A binder for this site on large ribosomal subunit protein uL23 faces a mixed chemical problem. It has to cover exposed hydrophobic side chains while accommodating the backbone groups and charges around them, which are costly to bury without a partner.

Target sequence: ATITDPRDIILAPVISEKSYGLIEDNVYTFVVHPDSNKTQIKIAIEKIFDVKVDSVNTANRQGKRKRTRTGFGKRKSTKRAIVKLAAGSKPIDLFGAPA

Starting minibinder, 86 residues: SVRFMYGMLEYLYEAAKRRPEIIIDNMLNEIDDLEGESARFVRMVIRDFRMAYNMAESPDSKAFIQMFIDRHERTLRRAEEREAHQ

In silico complex, binder last:
């Protein structure tokens, strides 16, 4: 692993109906650097978003479902992290977002 | 939700200054993975991104967000066409 900066770990949110539905349960899903581990991910999320993390689960996935005709070798698999916030933690909810 | 999306987009804008290709490619990949989702869900995502755009204070941050809105609009158009076909 060559990650030396926690700010390089979180790459994108996972955008899906499933991941959006989990937000109500204080569960958030991210695309993370493939070489990151659960401890690095926990620290990064807590620092970036100022929250408390209960657990992190990771899964490796191909980032794109259409691999048959799109040129197989141009995409790398993605790693996802499913992050559950600790009881009592504030949600990931940054700065003055009134209705 | 919009609060999460705005916070993520602010973080990603700063991260993209350091690692633009990695951040932009992963975001565009996630947006492309919305292909096949309902138009209703895609509209909800676009609304969150547009609200984040309105909250952003700098022209550069707004341009960053607009790039992703533009990609989402293409996905939405295709979803609407599929549903109109029924």
């Amino acid at each position: 692993a060559t990650i030396t900066d926690p700010r390089d770990i979180i790459l994108a949110p996972v955008i899906s109906e499933k991941s959006y539905g989990l937000i109500e349960d204080n569960v958030y899903t991210f695309v993370v650097h493939p070489d990151s581990n659960k401890t690095q991910i926990k620290i990064a999320i807590e620092k970036i978003f100022d929250v408390k993390v209960d657990s992190v689960n990771t899964a490796n996935r191909q980032g794109k479902r259409k691999r048959t005709r799109t040129g197989f070798g141009k995409r790398k698999s993605t790693k996802r992290a499913i992050v559950k916030l600790a009881a009592g933690s504030k949600p990931i909810d940054l700065f003055g977002a009134p209705a | 939700s919009v609060r999460f999306m705005y916070g993520m987009l602010e973080y990603l804008y700063e991260a993209a200054k350091r690692r633009p290709e990695i951040i932009i490619d992963n975001m565009l990949n996630e947006i492309d993975d919305l292909e096949g989702e309902s138009a209703r869900f895609v509209r909800m995502v676009i609304r969150d991104f547009r609200m984040a755009y309105n909250m952003a204070e700098s022209p550069d941050s707004k341009a960053f967000i607009q790039m992703f809105i533009d990609r989402h609009e293409r996905t939405l158009r295709r979803a609407e066409e599929r549903e109109a076909h029924q």

All structures and outcomes here come from computation, not from laboratory measurement. Each mutant is built on and compared with the best design so far, called the template.

Q: What happens when the starting binder takes R3L and H72L?

A: Predicted affinity increases, and this mutant becomes the template. In helix 1, Leu3 still touches target Asp93 but gives up arginine's salt bridge. In helix 4, His72 grazed target Ile15, whereas Leu72 has no lasting contact. Binder Glu30 now rests against Ile15, but the contacts do not show which change is responsible.

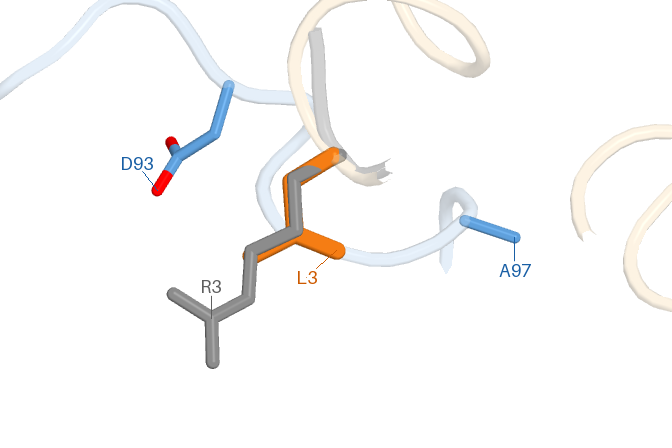
R3L is shown with the old side chain in gray, the new one in orange, and target Asp93 and Ala97 in blue. Throughout, dashed lines are the polar contacts of just the one model drawn; the discussion ignores those that don't recur across predictions.

Q: How do L3R and Y6L, both in helix 1, compare?

A: Computed binding stays about level, so the template stands. Arg3 restores the salt bridge to target Asp93, and position 6 trades target Leu94 for Phe95, another hydrophobic partner. The result cautions against crediting Leu3 alone for the earlier gain.

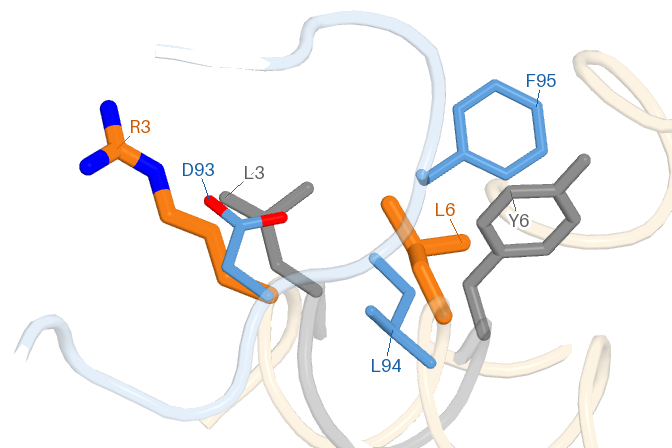
L3R and Y6L appear with target Asp93, Leu94 and Phe95.

Q: What do Y6M and I31L do?

A: Predicted affinity hardly moves, and neither is kept. Met6 also exchanges target Leu94 for Phe95, while position 31 in helix 2 only brushes target Ile15 with either side chain. Position 6 seems not to need an aromatic ring.

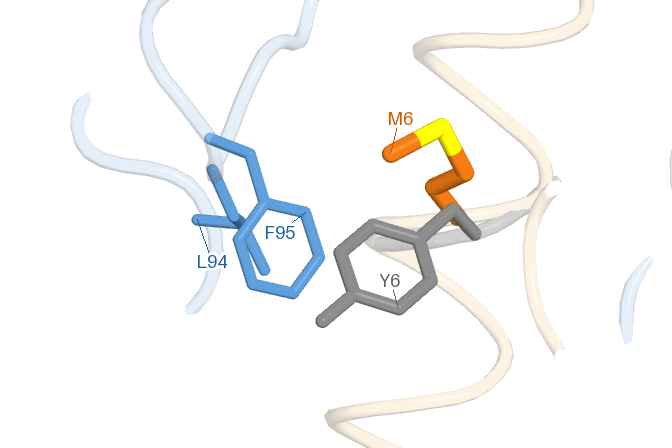
Y6M is drawn with target Leu94 and Phe95.

Q: How does the template respond to N26T and Q66R?

A: The mutant is predicted to bind about as tightly and is set aside. In helix 2, Thr26 meets target Ala12 and Val31, where asparagine met Leu11. Binder Glu30 loses its hydrogen bond to the backbone of target Ile15. Position 66 in helix 4 stays out of the interface.

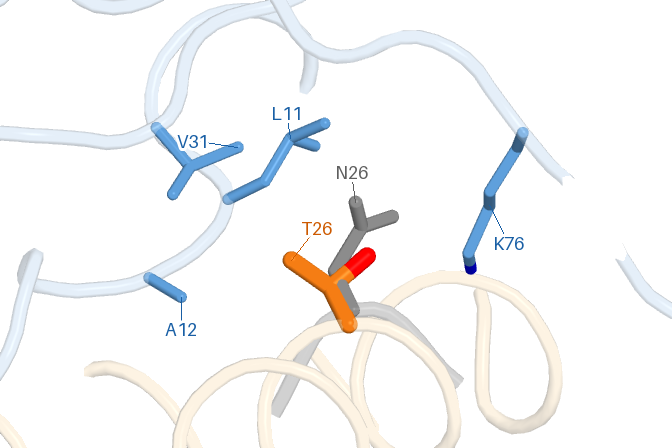
N26T is shown with target Leu11, Ala12, Val31 and Lys76.

Q: What follows from I22L and L34M in helix 2?

A: Computed binding is essentially unchanged, as is the template. Leu22 keeps target Leu11 and adds His33, and Met34 covers target Ile15 as leucine did. Both changes preserve hydrophobic character, which may be why they are tolerated.

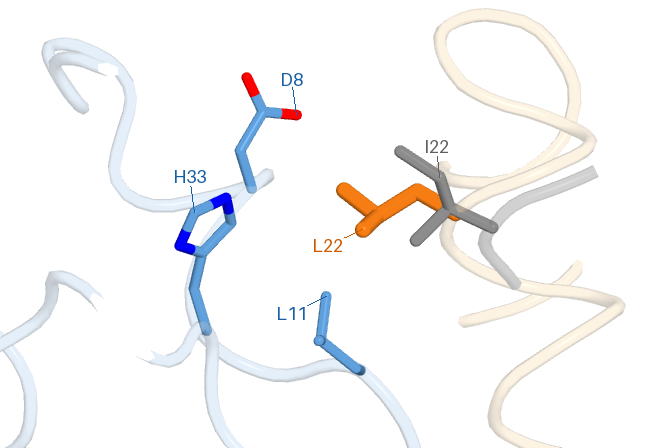
I22L appears with target Asp8, Leu11 and His33.

Q: What about L3N, I22E and N29D together?

A: Predicted affinity remains similar, and none is carried forward. Asn3 retains target Asp93 and adds Phe95. Glu22 still lies against target Leu11, plausibly through its methylene groups. In helix 2, Asp29 turns a hydrogen bond with target Arg75 into a salt bridge.

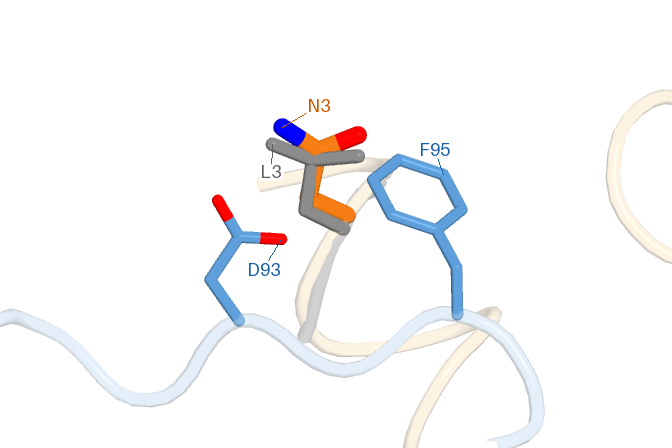
L3N is drawn with target Asp93 and Phe95.

Q: How does a mutant with E10M, E30V and S61E fare?

A: Computed binding holds steady, so the template remains. Val30 keeps contact with target Ile15 but loses glutamate's hydrogen bond to that backbone, its salt bridge to Arg80 and its contacts with Val14 and Val31. Met10 in helix 1 only skims target Phe95, and position 61 in helix 4 still has no partner. New contacts from binder Leu3 to target Gly96, Ala97 and Pro98 may offset the losses.

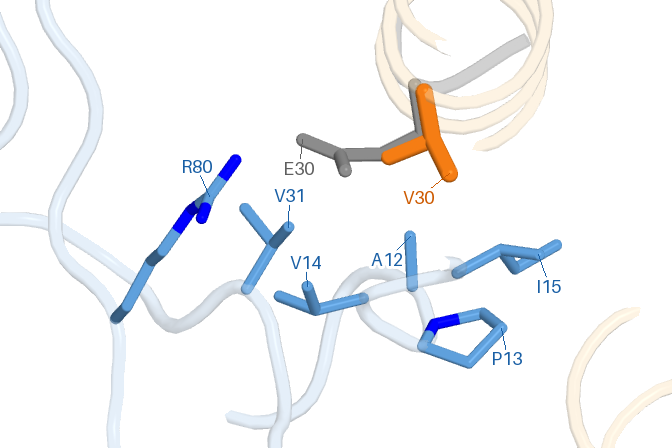
E30V is shown with target residues including Val14, Ile15, Val31 and Arg80.

Q: What is the effect of V2A, G7A and M44R?

A: There is little difference in predicted affinity, and the mutant is not adopted. In helix 1, the added methyl of Ala7 firms up a faint contact with target Phe49, while Ala2 just reaches target Ala97. In helix 3, Arg44 lies against target Tyr20 as methionine did.

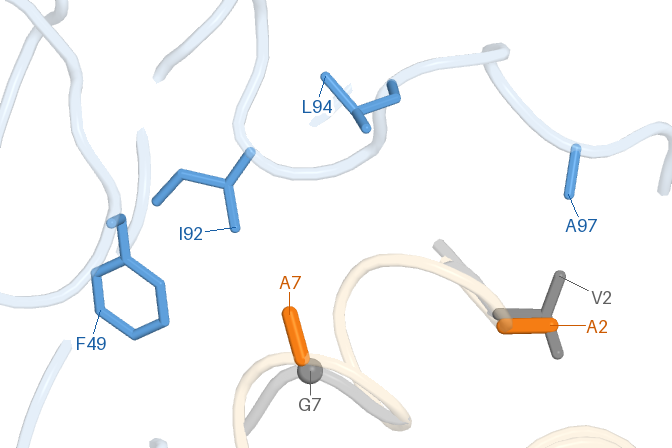
G7A and V2A appear with target Phe49, Ile92, Leu94 and Ala97.

Q: What happens when E10M is paired with N29D?

A: The pair leaves computed binding much the same and is dropped. Met10 reaches target Ala97, where glutamate had no regular partner. Asp29 exchanges the hydrogen bond to target Arg75 for a salt bridge to Arg67 and contact with Lys64. Meanwhile, binder Met44 and Val45 lose target Tyr20.

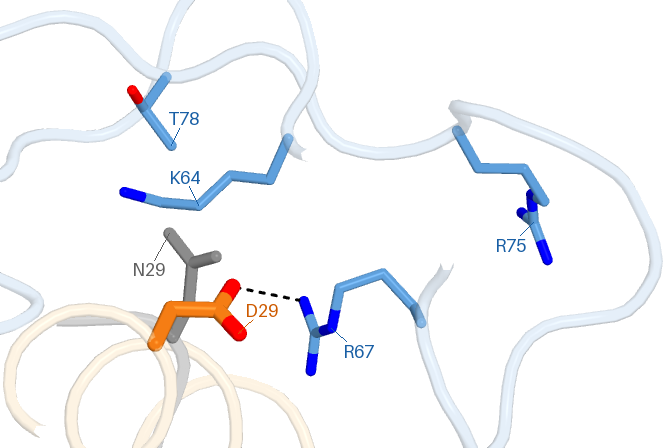
N29D is drawn with target Lys64, Arg67, Arg75 and Thr78.

Q: And N29D with A56V?

A: Predicted affinity is again comparable, and the template stays. Asp29 now forms salt bridges with target Lys66 and Arg75, while loop residue Val56 gains only a glancing contact with target Pro98. Asp29 finds different partners in different mutants, suggesting loose, exposed ion pairs that add little.

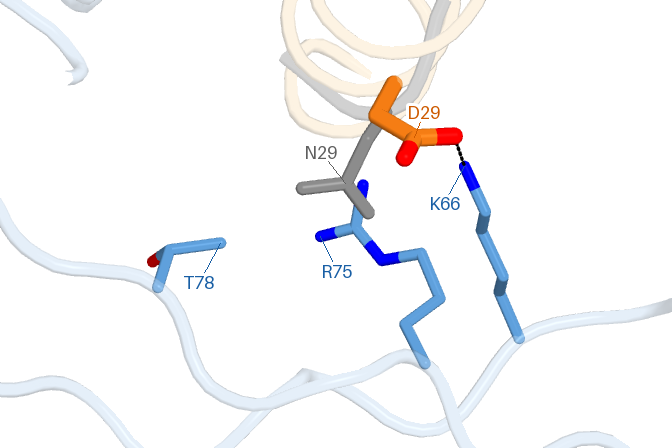
N29D appears with target Lys66, Arg75 and Thr78.

Q: What do G7A, E14F and M44R do together?

A: Computed binding goes up slightly, and all three enter the template. Ala7 settles against target Phe49 and Leu94, which glycine scarcely reached, and Arg44 keeps target Tyr20. G7A and M44R brought no gain alongside V2A, which hints at a role for E14F in helix 1. Yet neither Glu14 nor Phe14 holds a target contact, so the cause remains unclear.

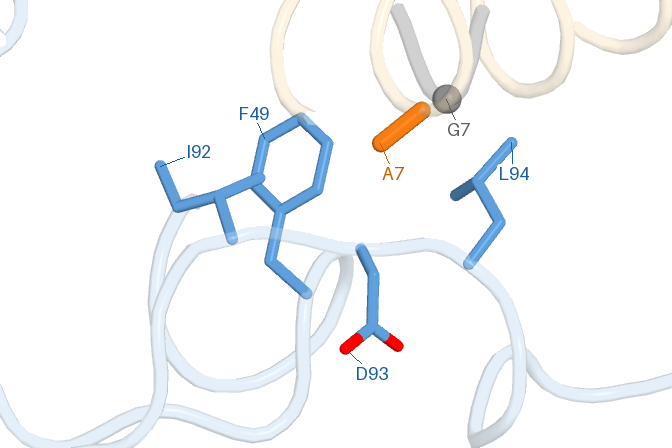
G7A is shown with target Phe49, Ile92, Asp93 and Leu94.

Q: How do R19Q and N26T affect this template?

A: Predicted affinity is about equal, so neither is retained. In the loop after helix 1, Gln19 replaces the salt bridge to target Asp8 with a hydrogen bond to its backbone. Thr26 keeps target Leu11 and adds Ala12 and Val31.

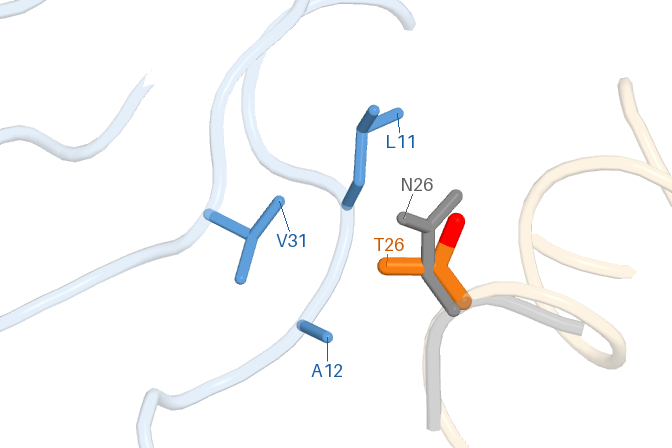
N26T is drawn with target Leu11, Ala12 and Val31.

Q: What if R19Q comes with M5F?

A: This mutant is predicted to bind more weakly and is discarded. Met5 in helix 1 sat against target Tyr20, but Phe5 hardly reaches it, and neighboring binder Phe4 loses target Pro13. Gln19 again trades the salt bridge with target Asp8 for a hydrogen bond. Since R19Q was tolerated with N26T, the likelier cause is a rigid ring fitting poorly where flexible methionine sat, though M5F is not tested alone.

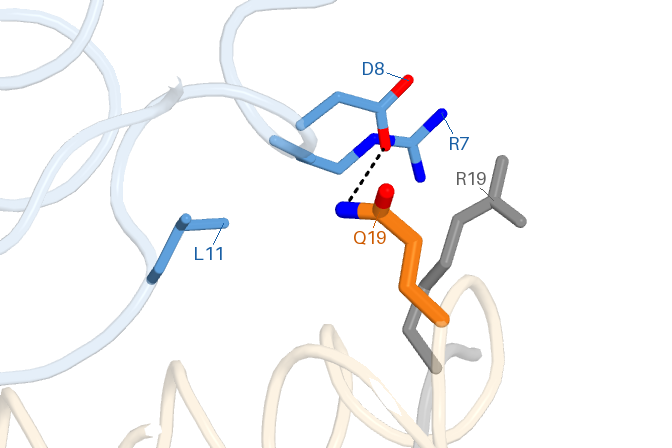
R19Q appears with target Arg7, Asp8 and Leu11.

Q: What comes of A7P and R44M?

A: Predicted affinity increases slightly, making this the template. Pro7 contacts target Ile92 and Asp93 instead of Phe49 and Leu94, and binder Leu3 gains a backbone-to-backbone hydrogen bond with Leu94. Met44 keeps target Tyr20, while binder Asp33 gains a salt bridge to target Arg80. Proline often disrupts helices, but here it may help seat the target loop. Its effect is not separated from that of R44M.

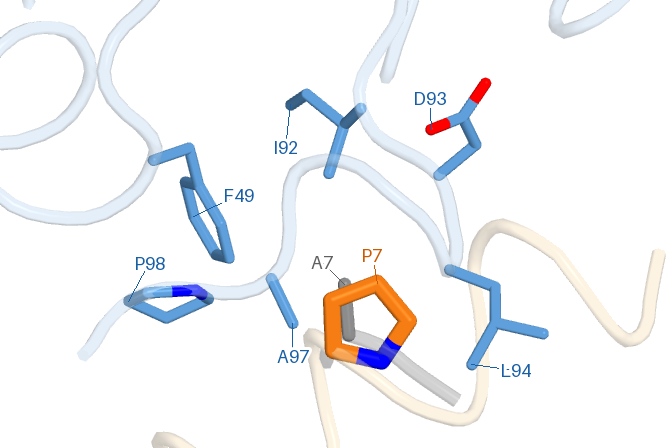
A7P is shown with target residues including Phe49, Ile92, Asp93 and Leu94.

Q: How do F41H and V45M in helix 3 perform?

A: Computed binding barely shifts, and the template is kept. His41 preserves phenylalanine's contacts with target Ser16, Glu17 and Tyr20 and adds hydrogen bonds to the backbone of Ile15 and Glu17. Met45, like valine, touches target Ile15 and Tyr20. The new bonds may only repay the cost of taking polar groups out of water.

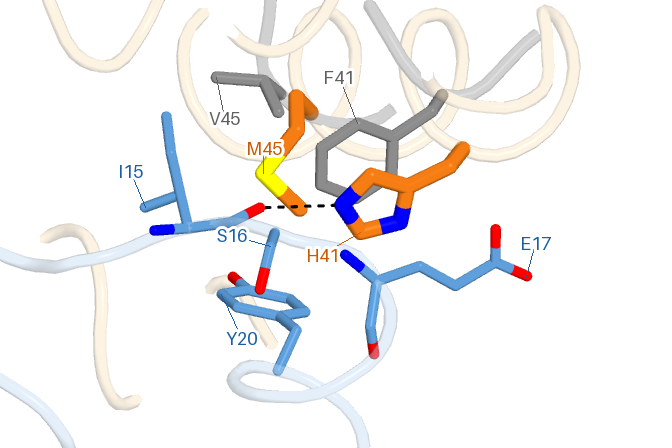
F41H and V45M appear with target Ile15, Ser16, Glu17 and Tyr20.

The best design carries R3L, G7P, E14F and H72L, and is predicted to bind far more tightly than the start.

Final sequence: SVLFMYPMLEYLYFAAKRRPEIIIDNMLNEIDDLEGESARFVRMVIRDFRMAYNMAESPDSKAFIQMFIDRLERTLRRAEEREAHQ

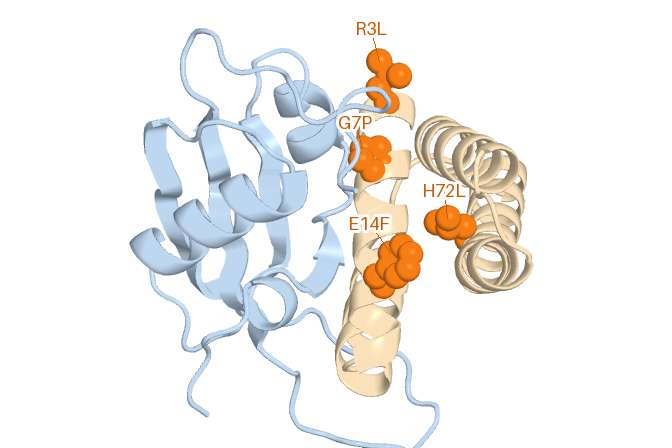
The final complex shows the target in pale blue and the binder in pale orange, with side chains that differ from the start as orange spheres.

The predictions favor a broad hydrophobic face with polar partners at its rim. Binder Phe4 and Met8 cover target Pro13 and Phe30, Ile22 and Ile23 cover Leu11, and Met5, Leu34, Phe41, Met44, Val45 and Phe49 surround Ile15 and Tyr20. Binder Tyr11 and Glu30 hydrogen-bond to the target backbone. Basic Arg18 and Arg19 face target Asp5 and Asp8, while acidic Asp33 faces Arg61 and Arg80. Many of these positions are never varied, so their importance is inferred from the modelled structure.

Near target residues 92 to 94, the favored combination includes binder Leu3 and Pro7. Binder positions 6, 22, 26, 30, 41 and 44 accept other side chains in the combinations tried. The predictions suggest avoiding phenylalanine at binder position 5, and give little reason to expect tighter binding merely from extra salt bridges at position 29 or hydrogen bonds at position 41.